The target is the putative adenylyl cyclase CyaB from Peptoniphilus, or possibly one domain of it: MEREIEVKLLDINVEEFEDKIKKIGGKFVKEENQTNITINSTAHKIYKKKGYLRIRISESSDGEKKYFTFKENVSDFKARDNIEHTTEITSVDDLINILKCLGYDIYHTGYKNRKKYSYKKFVIDIDTWDKETYPKPYVEIEAPSMEDIYHLVDKLEIPRDHVSTMSIDELRKSLKK

The starting design is a 63-residue minibinder: DEPLTPEERRILERAMRAAAERFRRRNNGSDAEAEEFYERNFDSLKTILEAALSLRTGRRRLR

Modelled complex:
């Protein structure tokens, strides 16, 4: 179980952002290509605001890793405050069969590229989805506190109106309205 | 966190036994390796599912 406090930065220029992060001493960590399978249930509905189940297959210079996560959302006031319950798995097919036996019947797959940077206690991810899932890149900033996040946002001279607390599912829904 | 019902636990146990046997066969493994696979993975999956189900049961639901 792990606590995560983060925001998204929307409508960013990737190259400009990378220049800003490097200028303050941020370090490139790795690039990953992710398959993300979001899971829900007709019979055991998890309310979207409360969290979601996910299988993630991540490919990077560190090899292939497979994770099963429940992300529980505690709050989205000014930042997303999440509790994550994650385990590494050995077989995606076996897990999906288990989940189907338990009544989890709704699956959505998306593909994401992630460039990861670190800066002090910050984790900074530049995310680009397949165009069908989400058409524009965005940045996630994770930190120990909401105050740390907003101090970094100001240090990078990013306008506050580019900051979002929406999940990817909420962002996708906002495009369809 | 809300525990799995007896029926949910039984379904998970059966599915995990089948997965452990597929793991053993794929790796030309022993019965002991299948049991290790089962034990390493069962508690993690149960914990994740119980966390997800507790939000469904309403004690943590938004009003």
């Amino acid at each position: 179980m792990e606590r995560e406090i983060e925001v998204k930065l929307l409508d960013i220029n990737v190259e400009e952002f990378e220049d800003k992060i490097k200028k303050i001493g941020g370090k490139f960590v790795k690039e990953e290509n992710q398959t993300n399978i979001t899971i829900n249930s007709t019979a055991h509905k998890i309310y979207k605001k409360k969290g979601y189940l996910r299988i993630r297959i991540s490919e990077s210079s560190d090899g292939e890793k497979k994770y099963f996560t429940f992300k529980e959302n505690v709050s989205d006031f000014k930042a997303r405050d999440n509790i994550e319950h994650t385990t590494e798995i050995t077989s995606v097919d076996d897990l999906i069969n288990i989940l189907k036996c338990l009544g989890y019947d709704i699956y959505h797959t998306g593909y994401k590229n992630r460039k990861k940077y670190s800066y002090k206690k910050f984790v900074i991810d530049i995310d680009t989805w397949d165009k069908e899932t989400y058409p524009k890149p965005y940045v996630e900033i994770e930190a120990p506190s909401m105050e740390d996040i907003y101090h970094l946002v100001d240090k990078l001279e990013i306008p506050r109106d580019h900051v979002s607390t929406m999940s990817i599912d909420e962002l996708r829904k906002s495009l369809k309205k | 966190d809300e525990p799995l019902t007896p029926e949910e636990r039984r379904i998970l146990e059966r599915a995990m036994r089948a997965a452990a046997e597929r793991f053993r066969r794929r790796n030309n493994g022993s019965d002991a390796e299948a049991e290790e696979f089962y034990e390493r993975n069962f508690d993690s999956l149960k914990t994740i599912l119980e966390a997800a189900l507790s939000l469904r049961t309403g004690r943590r639901r938004l009003r």

The target site spans strands carrying Leu53, Phe68, Phe70, Glu72 and His85, a helix carrying Asp94, Ile98 and Leu102, and neighboring loops. All structures and binding outcomes here are computed from models, and none is measured.

Each variant is built on the best design so far, the reference, and compared with it. Mutated residues belong to the binder, and the residues they touch belong to the target.

Q: The starting design has no reliable pose, so it has no contacts to go on. Gain, loss or no change from Ala52 to Asp, Leu53 to Met and Arg56 to Leu, all in the binder's second helix?

A: A predicted loss. The variant also lacks a reliable pose, so no contact explains the drop.

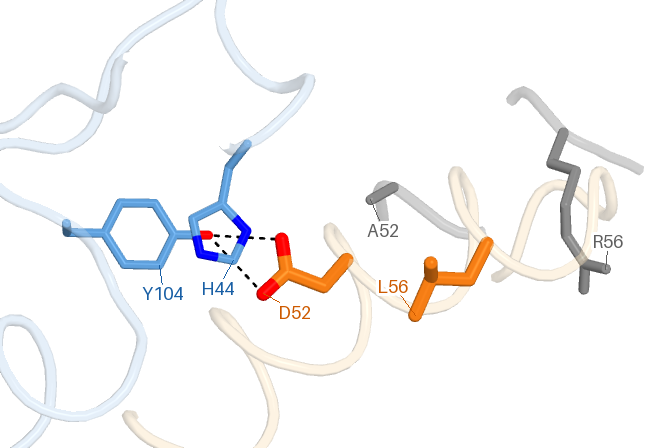
Ala52 to Asp and Arg56 to Leu, overlaid near target His44 and Tyr104, with old side chains gray, new ones orange and target residues blue. In every panel, a dashed line is a polar contact in that particular model; the text goes by what most predictions agree on, which may be fewer bonds.

Q: In the same unplaced helix, what do Ile48 to Val, Ala52 to Leu and Leu55 to Ala do to the strength of the complex?

A: They strengthen it greatly in the model, and this becomes the reference. A defined pose appears, with Val48 against Phe68, Phe70, His85, Thr86 and Thr87, Leu52 against Leu53, Phe70 and Tyr104, and Ala55 against Phe70. The reshaped nonpolar stripe probably fits around Phe70, though no single mutation can be credited.

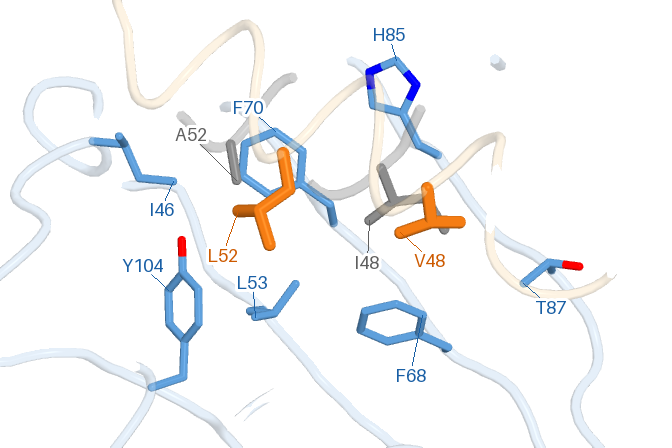
Ile48 to Val and Ala52 to Leu, with target Leu53, Phe68, Phe70, His85 and Tyr104.

Q: Binder Arg40, in the second helix, forms a salt bridge with Asp94, and Arg60, in the tail, forms one with Glu72. Leu52 covers Leu53, Phe70 and Tyr104. Do Arg40 to Ser, Leu52 to Thr and Arg60 to Ala damage binding?

A: They do; predicted binding suffers badly. Both salt bridges vanish and the pose shifts. Thr52 meets Ile46, Leu53 and Phe70 but misses Tyr104. Losing charge pairs while adding a hydroxyl to a greasy patch may be too much at once.

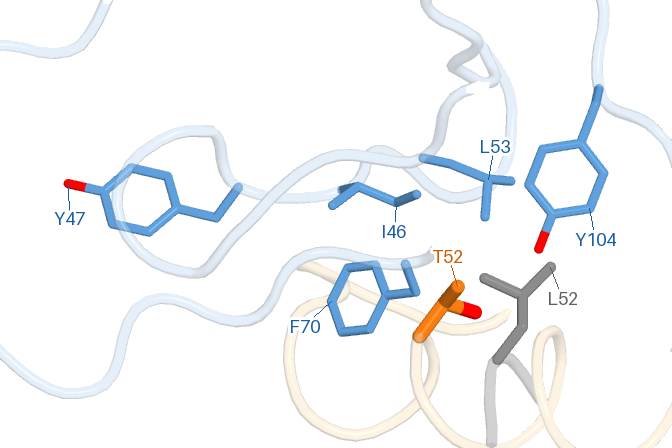
Leu52 to Thr, with target Ile46, Leu53, Phe70 and Tyr104.

Q: Arg22, in the binder's first helix, only grazes Asn97, Lys100 and Cys101. Gain, loss or no change from Arg22 to Glu?

A: A large predicted loss, with no dependable pose left. Such light contacts hardly explain it, but a negative charge may be unwelcome facing the helix that bears Asp94.

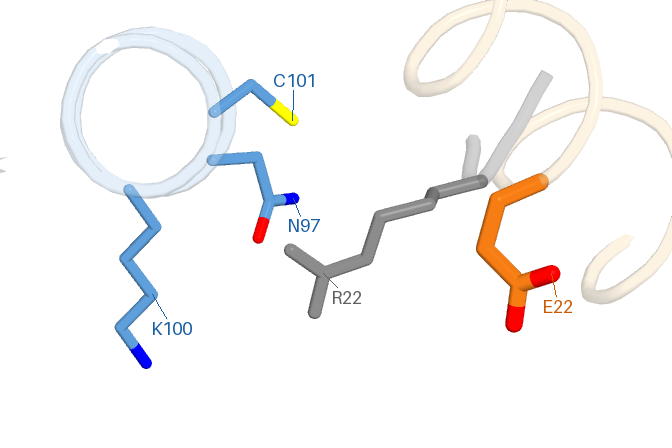
Arg22 to Glu, overlaid on the reference pose beside target Asn97, Lys100 and Cys101.

Q: In the first helix, binder Ala15 rests on Cys101 and Leu102. In the second, Asn41 hydrogen-bonds to Asp94 and leans on Ile98, while Ser44 makes a backbone hydrogen bond with Thr87. What do Ala15 to Gly, Asn41 to Thr and Ser44 to Gly do to the complex?

A: They strengthen it in the model, giving a new reference. Gly15 just brushes Ile98, Gly44 just brushes Thr87, and Thr41 has no lasting contact. The binder shifts, however, bringing its Glu8 onto Leu102 and its Ile11 onto Cys101 and Leu102. Removing side chains may let the helices settle more comfortably.

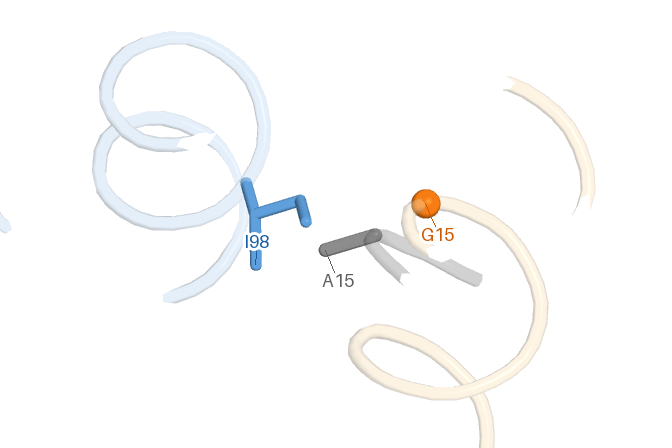
Ala15 to Gly, overlaid beside target Ile98.

Q: Binder Leu52 now contacts Ile46, Leu53, Phe70 and Tyr104. Does Leu52 to Ala damage binding?

A: It doesn't; predicted binding is stable, and the reference stays. Ala52 keeps Leu53 and Phe70. The binder's Arg56 loses a hydrogen bond to Tyr104 and its Arg60 loses Glu72, but Val48, Leu49 and Arg56 find new packing that may compensate.

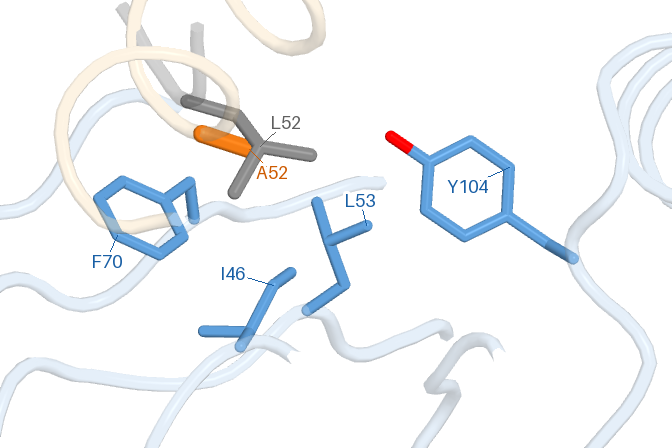
Leu52 to Ala, with target Ile46, Leu53, Phe70 and Tyr104.

Q: Binder Ile11 sits on Cys101 and Leu102, Arg22 now forms a salt bridge with Asp94, and Arg60 forms one with Glu72. Gain, loss or no change from Ile11 to Leu, Arg22 to Lys and Arg60 to Gln?

A: A large predicted loss, and the pose becomes uncertain. The first two swaps look conservative, but they alter side-chain shape at the interface while the third removes a charge. Their effects cannot be separated.

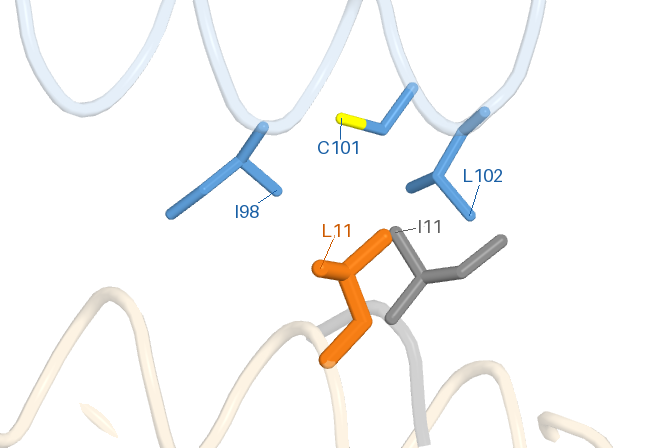
Ile11 to Leu, with target Ile98, Cys101 and Leu102.

Q: Binder Glu8, early in the first helix, lies against Leu102. What does Glu8 to Lys do to the complex?

A: It weakens it sharply in the model, leaving no reliable pose. Packing alone doesn't explain this, since lysine also has a nonpolar stem. Charge may matter, as an acidic residue generally suits the start of a helix better.

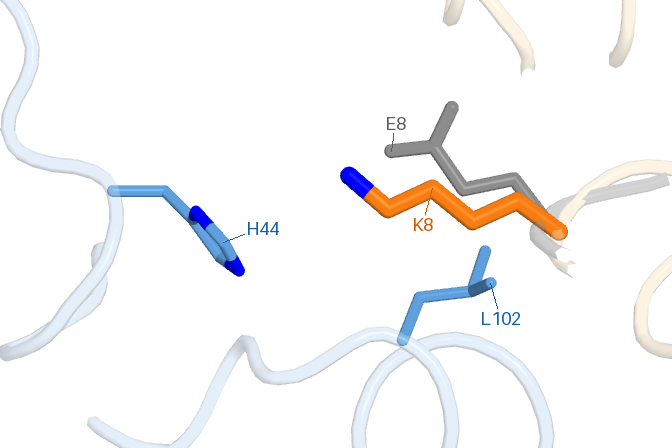
Glu8 to Lys, with target His44 and Leu102.

Q: Binder Met16, in the first helix, presses on Ile98. Does Met16 to Val damage binding?

A: It doesn't; predicted binding improves, and this becomes the reference. Val16 only skims Ile98, so added contact isn't the explanation. A shorter, less flexible side chain may be easier to accommodate.

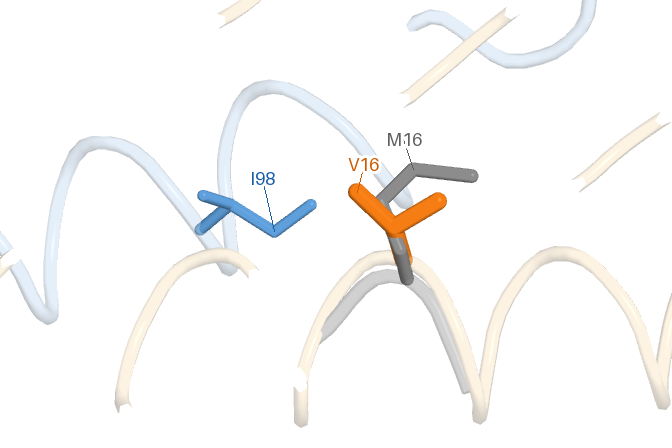
Met16 to Val, with target Ile98.

Q: Binder Gly15 and Gly44 lightly touch Ile98 and Thr87 respectively, and Leu62 in the tail rests on Ile83. Gain, loss or no change from Gly15 to Phe, Gly44 to Asn and Leu62 to Val?

A: A large predicted loss, with no trustworthy pose. Crowding is plausible where side chains replace glycines so close to the target, though the tail mutation may contribute.

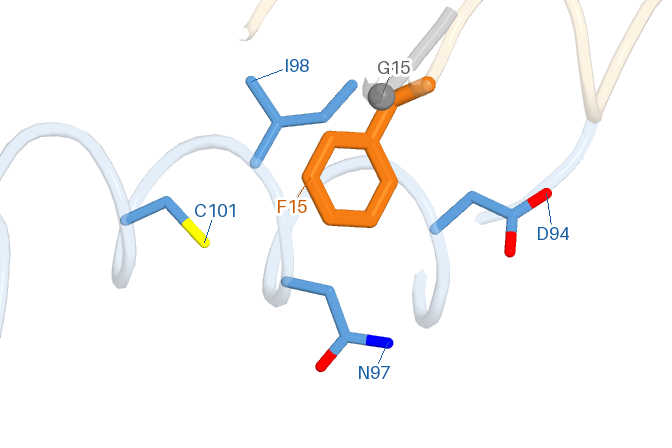
Gly15 to Phe, with target Asp94, Asn97, Ile98 and Cys101.

Q: Binder Ala51, in the second helix, sits against His85. What does Ala51 to Leu do to the complex?

A: It weakens it in the model. Leu51 makes only glancing contact with Met1, Phe70 and His85, and the binder's Val48 loses Thr86. The bulkier residue probably props the helix away from the strands.

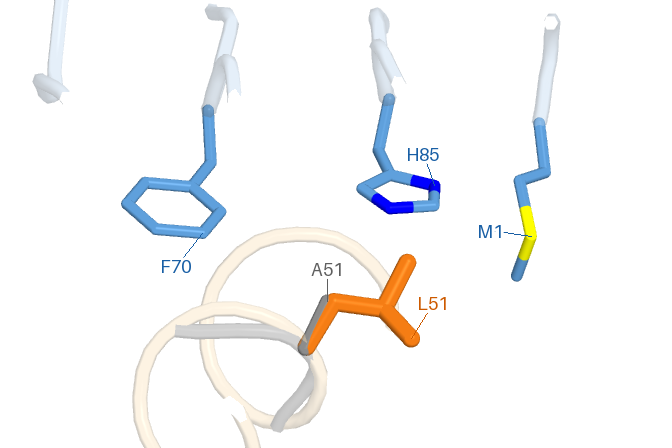
Ala51 to Leu, with target Met1, Phe70 and His85.

Q: With Val16 in place, binder Leu52 still meets Ile46, Leu53, Phe70 and Tyr104. Does Leu52 to Ala damage binding in this setting?

A: It doesn't; predicted binding is again stable. Ala52 retains Leu53 and Phe70, while the binder's Leu49 picks up Tyr104 and its Ala55 loses Glu72. Leucine's extra reach appears dispensable, and the reference stays.

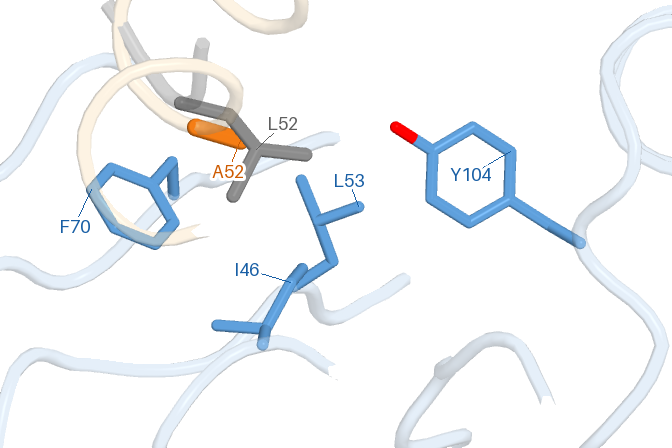
Leu52 to Ala, with target Ile46, Leu53, Phe70 and Tyr104.

Q: Arg59, in the binder's tail, has no persistent contact. Gain, loss or no change from Arg59 to Met?

A: No change is predicted, so it isn't kept. Met59 reaches Tyr47 and Lys50, but peripheral contacts from a loop may be worth little.

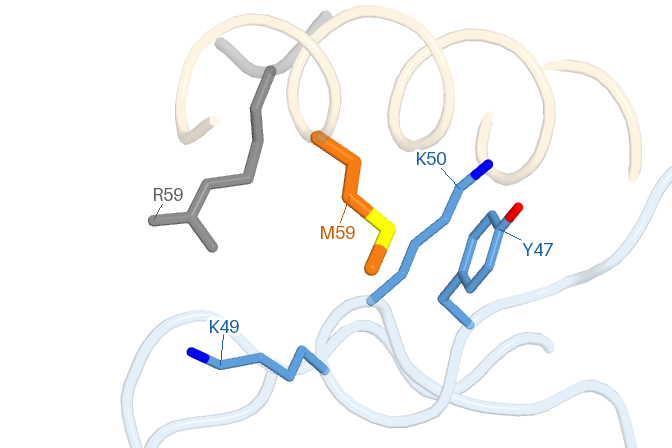
Arg59 to Met, overlaid beside target Tyr47, Lys49 and Lys50.

Q: Binder Leu45, in the second helix, nestles against Phe68 and Leu95, while loop residues Asn28 and Arg59 hold no steady contact. What do Asn28 to Gly, Leu45 to Ile and Arg59 to Glu do to the complex?

A: Nothing notable in the model, and the reference stays. Ile45 keeps the same partners, suggesting that either nonpolar shape fits. Gly28 remains free, and Glu59 meets Tyr47 and Lys50, as methionine does.

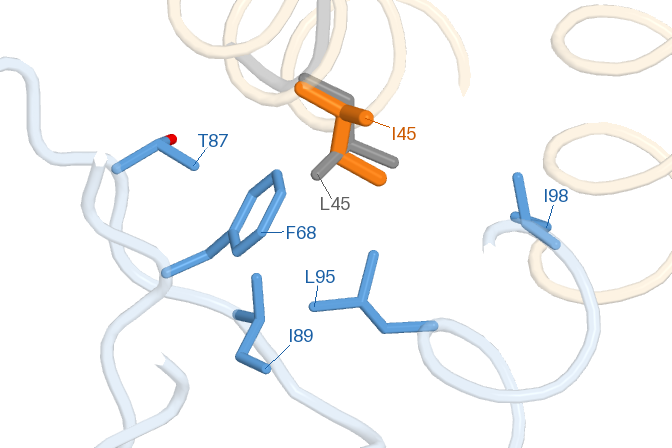
Leu45 to Ile, with target Phe68, Thr87, Ile89, Leu95 and Ile98.

Q: Binder Arg61, also in the tail, makes no lasting contact. Does Arg61 to Met damage binding?

A: It doesn't; predicted binding is stable. Met61 is equally unengaged, which probably explains the indifference, and it isn't kept.

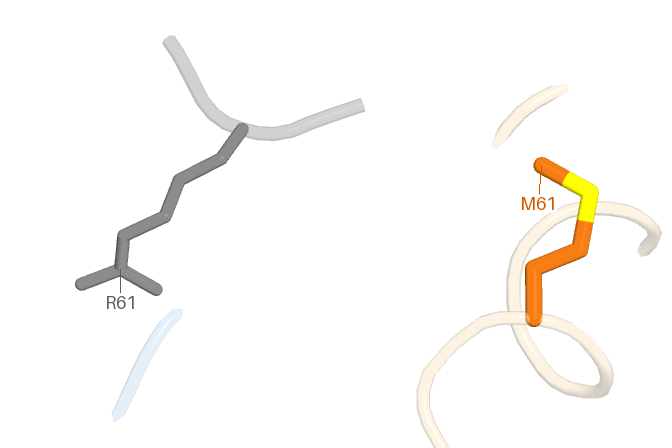
Arg61 to Met, overlaid with no target residue close enough to draw.

Q: Binder Arg22 holds its salt bridge with Asp94. Gain, loss or no change from Arg22 to Asn?

A: No change is predicted, and the reference stays. Asn22 rests against Asp94 and hydrogen-bonds to it, while the binder's Arg26 takes over the salt bridge. That backup may be why a neutral residue is tolerated here.

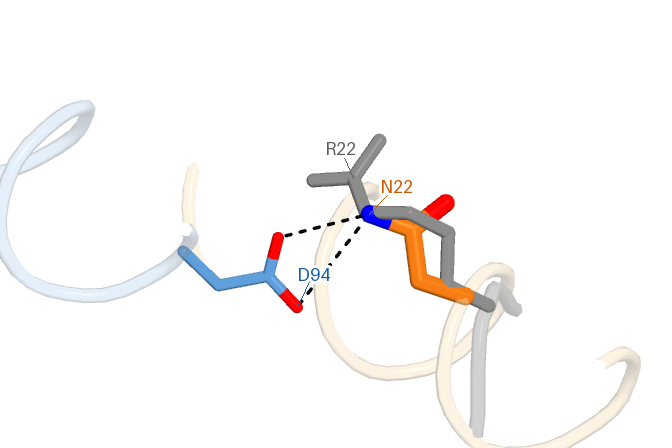
Arg22 to Asn, with target Asp94.

The best design overall is the Met16 to Val variant, which also carries Gly15, Thr41, Gly44, Val48, Leu52 and Ala55. It has a confidently modelled interface and is predicted to bind far better than the start.

Its sequence is: DEPLTPEERRILERGVRAAAERFRRRNNGSDAEAEEFYERTFDGLKTVLEALLSARTGRRRLR

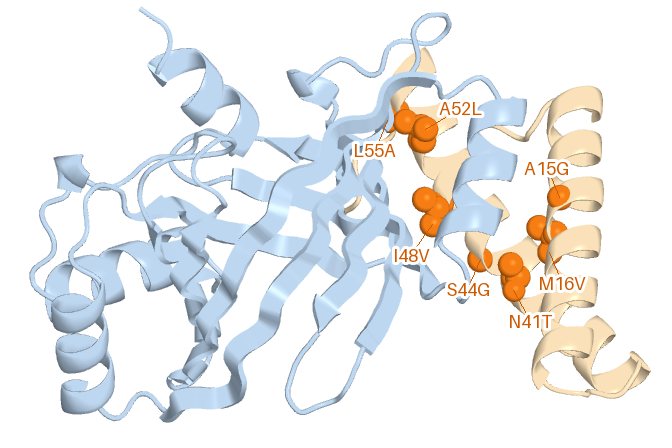
The final complex, with the target pale blue, the binder pale orange and side chains that differ from the start as orange spheres.

For this target, the predictions favor a compact nonpolar face on the binder's second helix. Positions 45, 48, 49, 52 and 55 cover the patch around target Phe68 and Phe70. Leucine or isoleucine suits 45, and leucine or alanine suits 52. Valine at 48 and alanine at 55 arrive together in the largest gain, while 51 does better as alanine than leucine against target His85.

On the first helix, they favor Glu8 and Ile11 against target Leu102, valine over methionine at 16, and arginine or asparagine at 22 facing target Asp94. Tail positions 59 and 61 are forgiving. Avoid lysine at 8, glutamate at 22 and bulk at 51, and be wary of filling the space left by the glycines at 15 and 44.